Design review of a minibinder against a Winogradskyella thioredoxin-like protein

The target, possibly one domain of the thioredoxin-like protein: MKYHILSVLFCFIAISSFSQNVKWENNYAKAIESTRNTDKTLLLYFVDGEDSGTERKIKQEIFKADELKSLTKDFVVYKIDVNTKSRDSKYNERLISSYNYNRVFPSIKIAVVPSVYAPQLFTNFDDEGIKAFLDTLKKL

The starting binder, 83 residues long: QKKKRLYGMNIYREGNKAIVHVLDFDSDDPDSDVKFELDIKKPGIIKVKNKNGIVIAEITKKEVKIYVEDKDGLQLVAEKLLQ

Predicted complex (target, then binder):
């Protein structure tokens, strides 16, 4: 009986940490299904590998940020690397032509939200841009 | 219970027109996308109808709403607030 009480408390602490509120999917169909089956937000992350400094900044200051982990929302991230061959290349080019037609890399599109404002593609990742992006995620 | 189809929307401006692109994430056919132009010079409520007289887009000063007719009826698939 004592184990059950401690397990419940530990589960609440782990849930509050939300270390898994960002789910990376490298398969298009899985990303869509993960988004549909839960009340999650779909993020499309467009990269070309040519700006590794900005990509490292995005990884550390957005996707690993404590501020993002503290949100009660869950996110699916589908990464599209235009310089890597993919079985999903037809879907990836379709997403680029729809959401990143100017081909700006790196960039992030908040592509699916529940019944709410669909923000434009995010292309600015200086400190002000990162703050604006995180503030936008809070308002979803 | 039927699963909700997953749609994406992008609305962008070309001159005096809003281009609306509705992407059906549940389709693997890129020809399944819906793309149309809305004239944003006209103030007030603008309703776009299909061949059957069903409203498929509503544009107001505050928002754009896009509908798709599927086997389950008319579905609100995209919504963008205008500031």
């Amino acid at each position: 009986m004592k184990y059950h009480i401690l397990s419940v408390l530990f589960c609440f602490i782990a849930i509050s940490s939300f270390s898994q509120n960002v789910k990376w999917e490298n398969n298009y169909a899985k990303a869509i299904e993960s988004t549909r089956n839960t009340d999650k937000t779909l993020l499309l992350y467009f990269v070309d590998g040519e700006d590794s400094g900005t990509e490292r900044k995005i990884k550390q200051e957005i996707f690993k940020a404590d501020e993002l982990k503290s949100l009660t929302k869950d996110f699916v991230v589908y990464k599209i690397d235009v310089n890597t061959k993919s079985r999903d290349s037809k879907y990836n080019e379709r997403l680029i032509s729809s959401y990143n037609y100017n081909r700006v890399f790196p960039s992030i599109k908040i592509a699916v939200v529940p019944s709410v404002y669909a923000p434009q593609l995010f292309t600015n990742f200086d400190d002000e841009g990162i703050k604006a992006f995180l503030d936008t995620l809070k308002k979803l | 219970q039927k699963k909700k189809r997953l749609y994406g929307m992008n609305i962008y401006r070309e001159g005096n027109k809003a281009i609306v692109h509705v992407l059906d994430f549940d389709s693997d056919d890129p020809d399944s996308d819906v793309k149309f132009e809305l004239d944003i010079k006209k103030p007030g409520i603008i309703k776009v109808k299909n061949k059957n007289g069903i409203v498929i887009a509503e544009i107001t000063k505050k928002e754009v709403k896009i509908y798709v007719e599927d086997k389950d009826g008319l579905q609100l698939v995209a919504e963008k607030l205008l500031q």

The target's site comprised two helical stretches, Tyr28 to Asn37 and Tyr91 to Tyr99, a strand carrying Val112, and loops bearing Tyr101 and Val116 to Gln120. Binder Leu6, Leu23 and Phe25 initially covered a hydrophobic surface that included target Ile32, Leu95, Tyr99 and Val112. Around it, binder Lys3, Asp26 and Asp33 formed salt bridges with target Glu33, Arg36 and Arg94, respectively.

All structures and effects on binding were computed, not measured, and are presumably reasonable guesses. Each round made one or more swaps in the parent, the best binder up to that point.

Round 1. Glutamine in place of Ala78, on strand 7, left predicted binding about the same. The alanine had no regular partner, whereas glutamine lay against target Val116 and hydrogen-bonded to its backbone and that of Ser115. Binder Phe25 lost its packing with target Tyr28, which may have offset the gain. The swap was not kept.

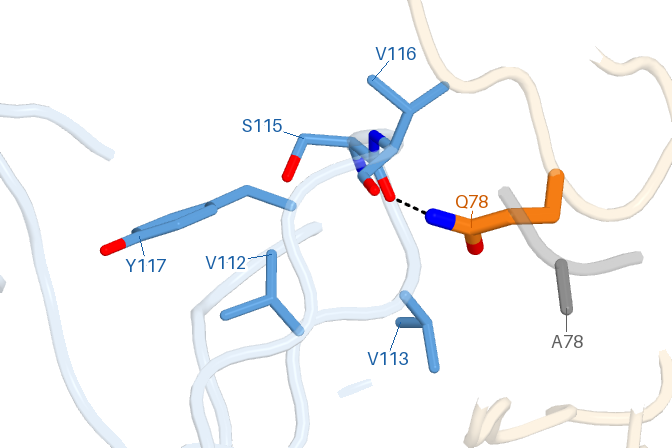
Glutamine (orange) in place of Ala78 (gray), with target residues including Ser115, Val116 and Tyr117 in blue. Throughout, dashed lines are the polar contacts of just the one model drawn; only those that persist from model to model count as bonds in the text.

Round 2. With arginine in place of Phe25, predicted binding was far weaker, and the parent stayed. From its loop, the phenylalanine had nestled among target Tyr28, Ile32, Leu42, Leu95, Tyr99 and Val112. The variant could not be placed reliably, probably because this hydrophobic pocket offered little to compensate for burying a charge.

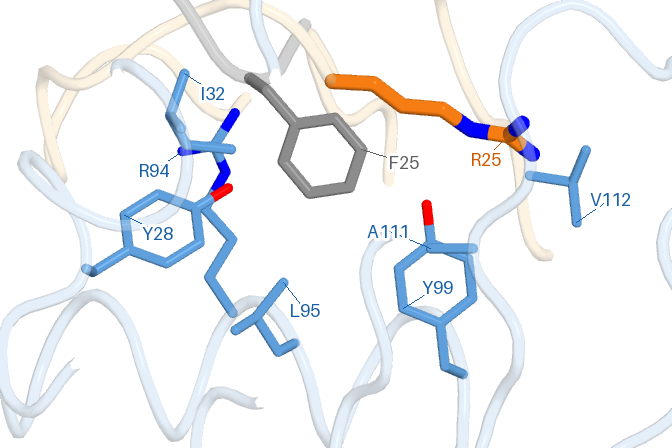
Arginine in place of Phe25, with target Tyr28, Ile32, Leu95, Tyr99 and Val112.

Round 3. Arginine in place of Lys3, threonine in place of Asp33 and arginine in place of Ile46 together made predicted binding stronger. Loop residue 3 kept its salt bridge to target Glu33 and still lay against the like-charged Arg36. Residue 33, also in a loop, exchanged its bridge to target Arg94 for a faint touch, while residue 46 on strand 4 remained without a partner. The pose shifted: binder Leu23 traded packing with target Arg94 for Ser98, binder Ser27 lost a backbone bond to that arginine, and binder Phe25 stopped packing against target Tyr28. No single swap could be credited, and all three entered the new parent.

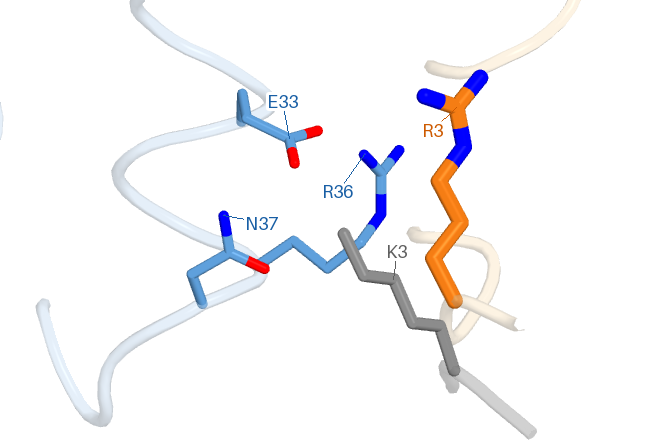
Arginine in place of Lys3, with target Glu33, Arg36 and Asn37.

Round 4. Predicted binding weakened with arginine in place of Lys35, on strand 3, and the swap was dropped. Neither side chain steadily reached the target. Binder His21 lost a hydrogen bond to target Ser98, but the contacts did not explain how so conservative a change would cause that.

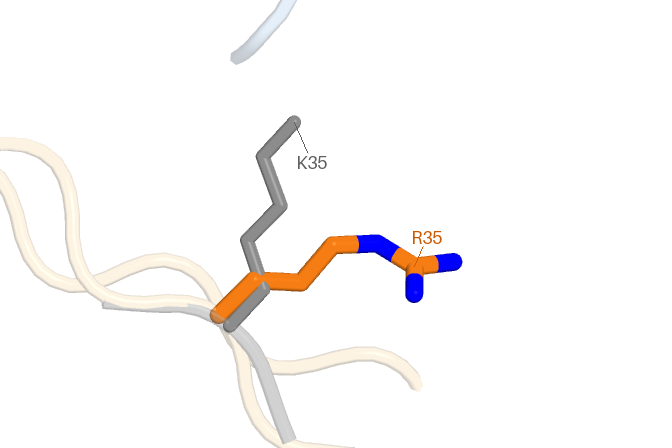
Arginine in place of Lys35, with no target residue near enough to draw.

Round 5. Phenylalanine in place of Tyr7, proline in place of His21 and valine in place of Ile66 gave far weaker predicted binding. Tyr7 on strand 1 and Ile66 on strand 6 had only grazed the region of target Pro114, while His21 on strand 2 had hydrogen-bonded to target Ser98. No dependable pose emerged. Proline lacks a backbone amide hydrogen and may have disrupted the strand, though it was not tested alone. All three swaps were discarded.

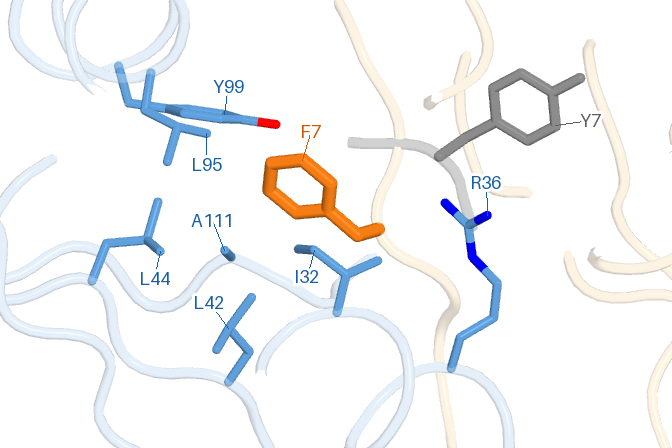
Phenylalanine in place of Tyr7, with target Ile32, Arg36, Leu95 and Tyr99.

Round 6. Combining glutamate in place of Arg3, tryptophan in place of Leu23 and methionine in place of Ser27 weakened predicted binding sharply. Arg3 had paired with target Glu33, Leu23 on strand 2 had rested on target Ser98 and Tyr99, and loop residue Ser27 had brushed target Tyr91 and Arg94. The variant's position was uncertain. Repulsion between the glutamates and crowding by tryptophan were both plausible causes. The parent was retained.

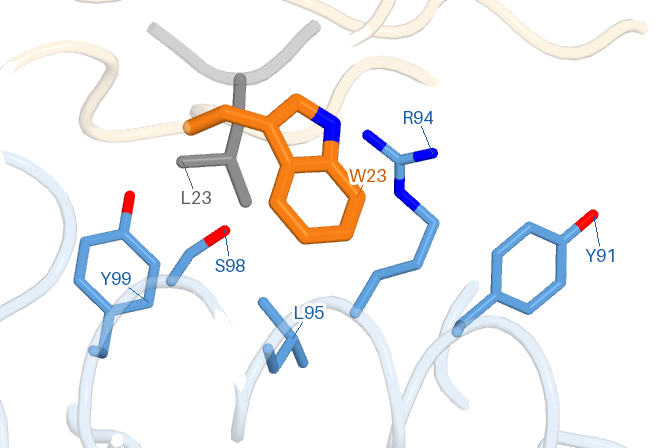
Tryptophan in place of Leu23, with target Arg94, Leu95, Ser98 and Tyr99.

Round 7. Serine in place of Lys65, on strand 6, made no real difference to predicted binding and was not adopted. Neither residue engaged the target, so the lysine's charge and length appeared dispensable.

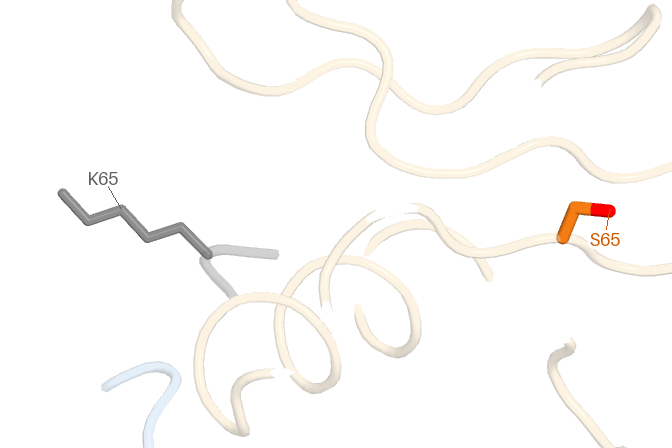
Serine in place of Lys65, with the old binder laid onto the new pose and no target residue nearby.

Round 8. Phenylalanine in place of Leu23 led to weaker predicted binding. The ring kept the leucine's contacts with target Ser98 and Tyr99 and also reached Arg94 and Leu95. Binder Ser27, Asp29 and Thr33 gained hydrogen bonds to target Arg94, but binder His21 lost its bond to target Ser98. The larger residue may have seated the binder less well on this helix despite the added contacts. Leucine stayed.

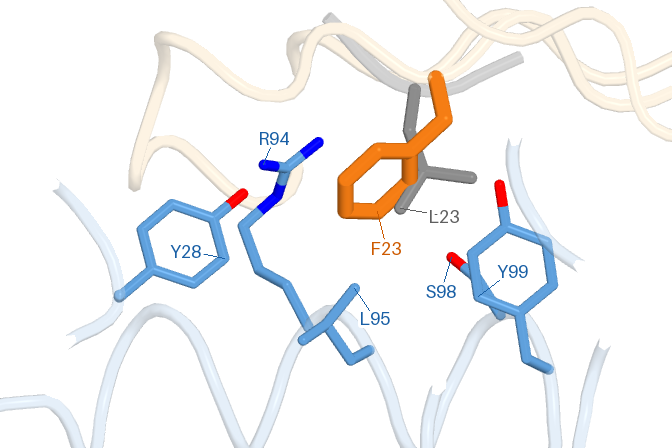
Phenylalanine in place of Leu23, with target Arg94, Leu95, Ser98 and Tyr99.

Round 9. Predicted binding held level with glutamate in place of Asp28, and the parent stood. The loop aspartate had skimmed target Lys90 and Tyr91, and glutamate skimmed only the tyrosine. Lengthening an acid in so marginal a contact seemed to matter little.

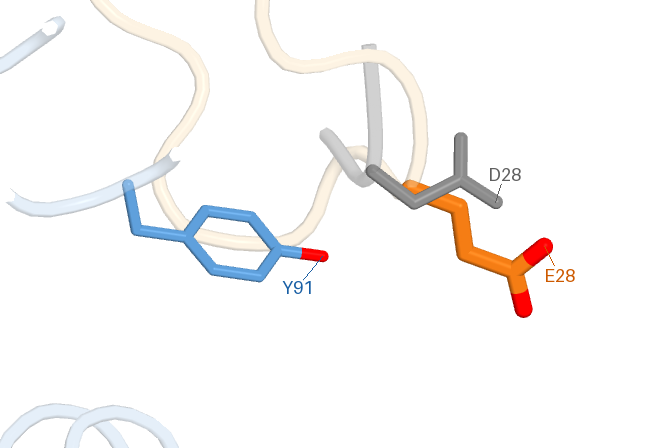
Glutamate in place of Asp28, with target Tyr91.

Round 10. With valine in place of His21, predicted binding was essentially unchanged. Valine still leaned on target Ser98 but could not make the histidine's hydrogen bond. That bond therefore looked optional, and its loss alone probably did not explain rounds 4 and 8. Binder Glu79 also gained packing with target Val116, a possible compensation. The swap was not carried forward.

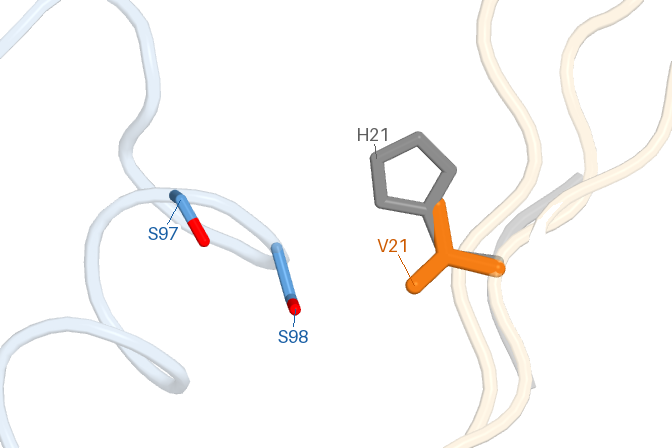
Valine in place of His21, with target Ser97 and Ser98.

Round 11. Glutamate in place of each of Lys4, Asp28 and Asp29, all in loops, made predicted binding much weaker. The backbone of Lys4 had bonded to target Arg36, and the aspartates had lightly touched the region from target Lys90 to Arg94. The variant had no trustworthy pose and was set aside. Since Glu28 alone had been neutral, the loss presumably came from the other swaps or the combination, perhaps through the added negative charge.

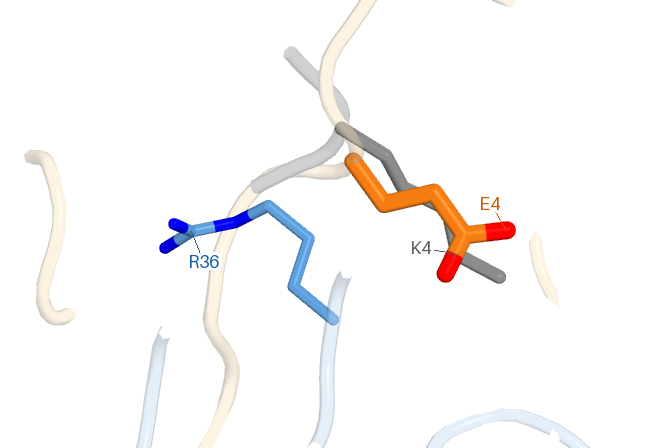
Glutamate in place of Lys4, laid onto the parent's pose beside target Arg36.

Round 12. Proline in place of Ser32 left predicted binding far weaker and was rejected. The serine had made only glancing contact with target Arg94, yet the variant could not be positioned with confidence. Proline restricts the backbone and may have distorted the loop that follows binder Phe25 and Asp26.

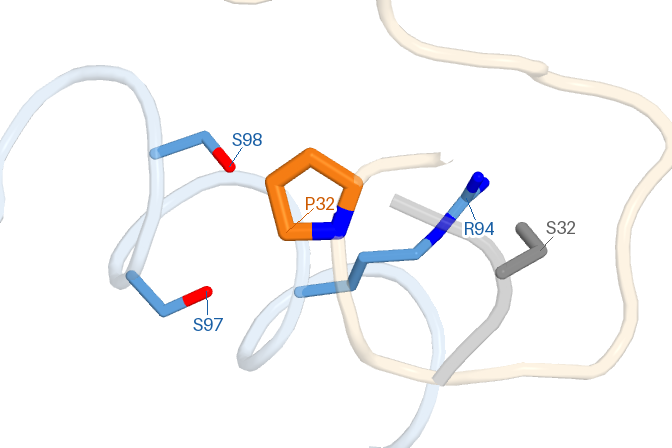
Proline in place of Ser32, laid onto the parent's pose with target Arg94, Ser97 and Ser98.

Round 13. Predicted binding was weaker with phenylalanine in place of Leu81, on strand 7. The leucine had no lasting contact, and the phenylalanine formed a backbone-to-backbone hydrogen bond with target Pro114. That bond came in a different pose, which apparently fitted less well overall. The parent remained.

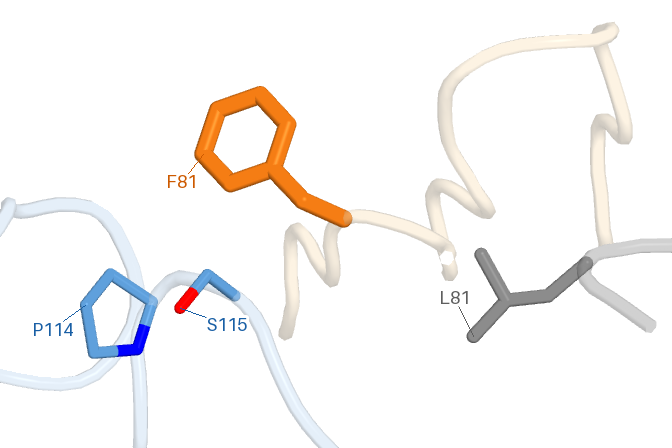
Phenylalanine in place of Leu81, with target Pro114 and Ser115 and the old binder laid onto the new pose.

Round 14. Histidine in place of Lys4 produced about the same predicted binding and was not kept. The backbone hydrogen bond to target Arg36 faded to a slight touch, suggesting that neither this bond nor a full positive charge was essential here.

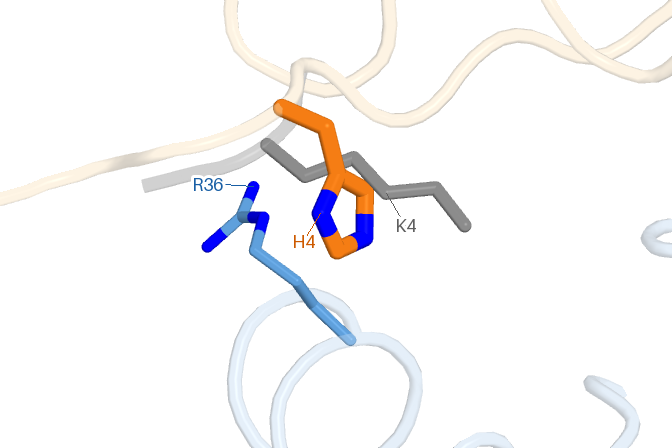
Histidine in place of Lys4, with target Arg36.

Round 15. With arginine in place of Tyr12, on strand 1, predicted binding grew stronger, and the variant became the parent. Both side chains lay against target Tyr101, although the pose shifted. Arginine's positive group may have interacted favorably with the aromatic ring, but the contacts alone did not establish a cause.

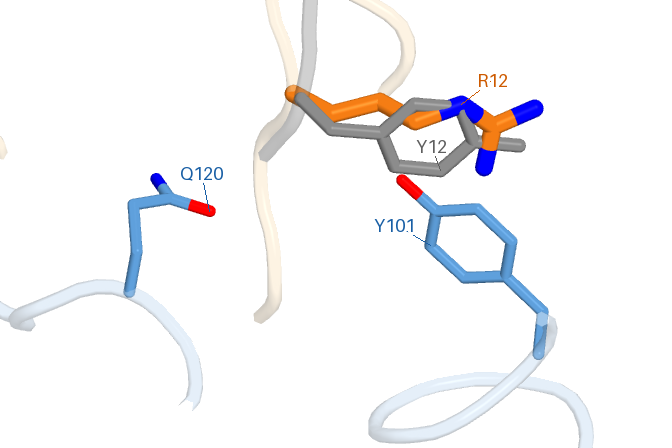
Arginine in place of Tyr12, with target Tyr101 and Gln120.

Round 16. Lysine in place of Glu79, on strand 7, strengthened predicted binding and was carried forward. The glutamate had hovered at the edge of target Ser115 to Ala118. Lysine packed against target Val116 and Tyr117 and made a backbone-to-backbone hydrogen bond with the valine, while binder Glu63 gained a bond to the tyrosine. Lysine's longer hydrocarbon stem probably suited this rather nonpolar loop better than a carboxylate did.

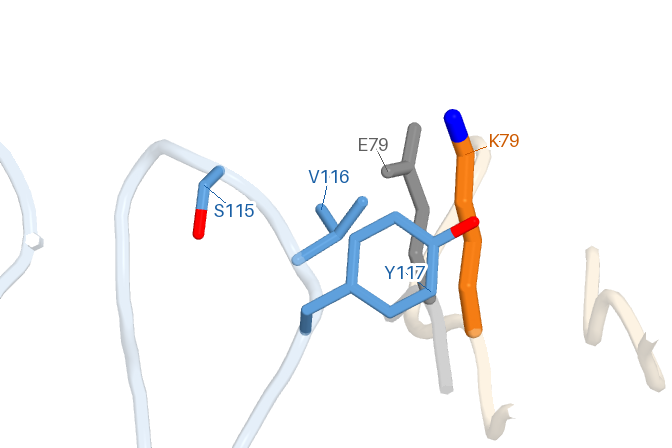
Lysine in place of Glu79, with target Ser115, Val116 and Tyr117.

Round 17. Tryptophan in place of Asp24, on strand 2, greatly weakened predicted binding and was dropped. The aspartate's backbone had bonded to target Arg94, whereas tryptophan found no stable partner. The pose shifted, breaking hydrogen bonds from binder Asn10 and His21 to target Ser98 and from binder Ile11 to target Gln120. The added bulk or lost charge may have altered how the sheet met the target.

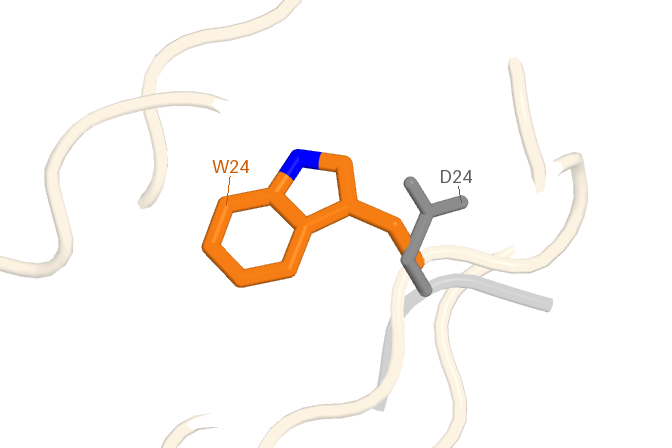
Tryptophan in place of Asp24, with the old binder laid onto the new pose and no target residue nearby.

Round 18. Arginine in place of Lys35, tried again on the updated parent, made predicted binding far weaker. The lysine now just reached target Ser97, and arginine held no contact. Binder Asp29 and Ser32 gained hydrogen bonds to target Arg94, but binder Met9, Glu63 and Leu76 lost contacts with target Tyr99, Tyr117 and Val116, respectively. As in round 4, the effect seemed indirect, and lysine stayed.

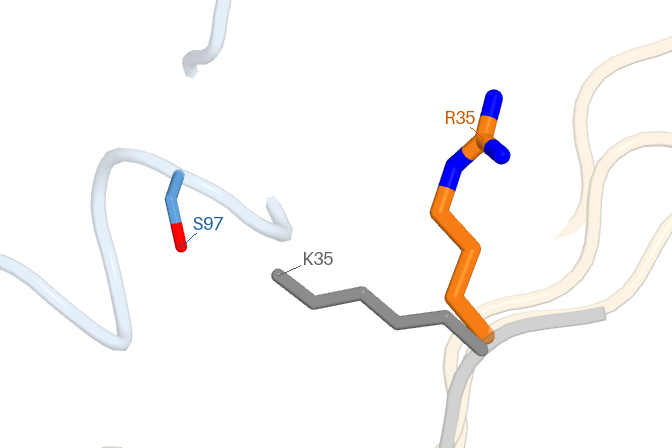
Arginine in place of Lys35, with target Ser97.

The best design came from round 16 and carried Arg3, Arg12, Thr33, Arg46 and Lys79. Its modelled interface was confident, and its predicted binding was far stronger than the starting binder's.

Its sequence: QKRKRLYGMNIRREGNKAIVHVLDFDSDDPDSTVKFELDIKKPGIRKVKNKNGIVIAEITKKEVKIYVEDKDGLQLVAKKLLQ

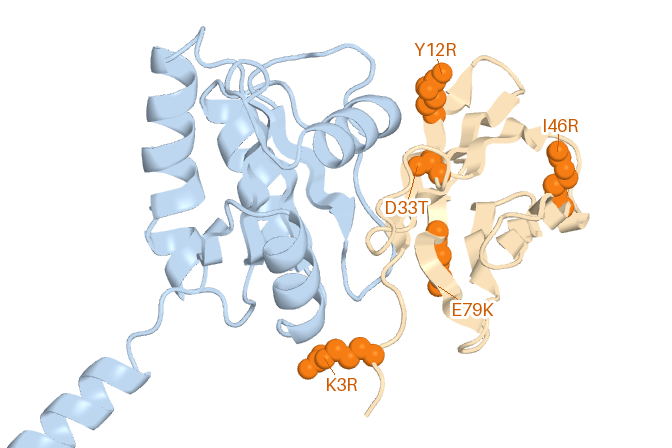
The final complex, with the target pale blue, the binder pale orange and side chains that differ from the start as orange spheres.

The predictions favored a hydrophobic center, with binder Phe25 among target Ile32, Leu95, Tyr99 and Val112, and leucine rather than an aromatic ring at binder position 23. Around it they favored long, positive side chains: binder Arg12 against target Tyr101, binder Lys79 along target Val116 and Tyr117, and, less certainly because it was never varied alone, binder Arg3 opposite target Glu33. Binder Leu6, Asn10, Ile11 and Asp26 contributed packing, hydrogen bonds and a salt bridge in both the starting and final models, but went untested.

Binder positions 4, 21, 28, 65 and 78 each tolerated a single swap. The predictions disfavored arginine at 25 or 35, tryptophan at 24, proline at 32 and phenylalanine at 81, and gave less direct warnings against proline at 21 and acids at 3 or 4. Extra hydrogen bonds to target Arg94 were not enough for stronger predicted binding, which came when the hydrophobic center was preserved and the residues around it were tuned.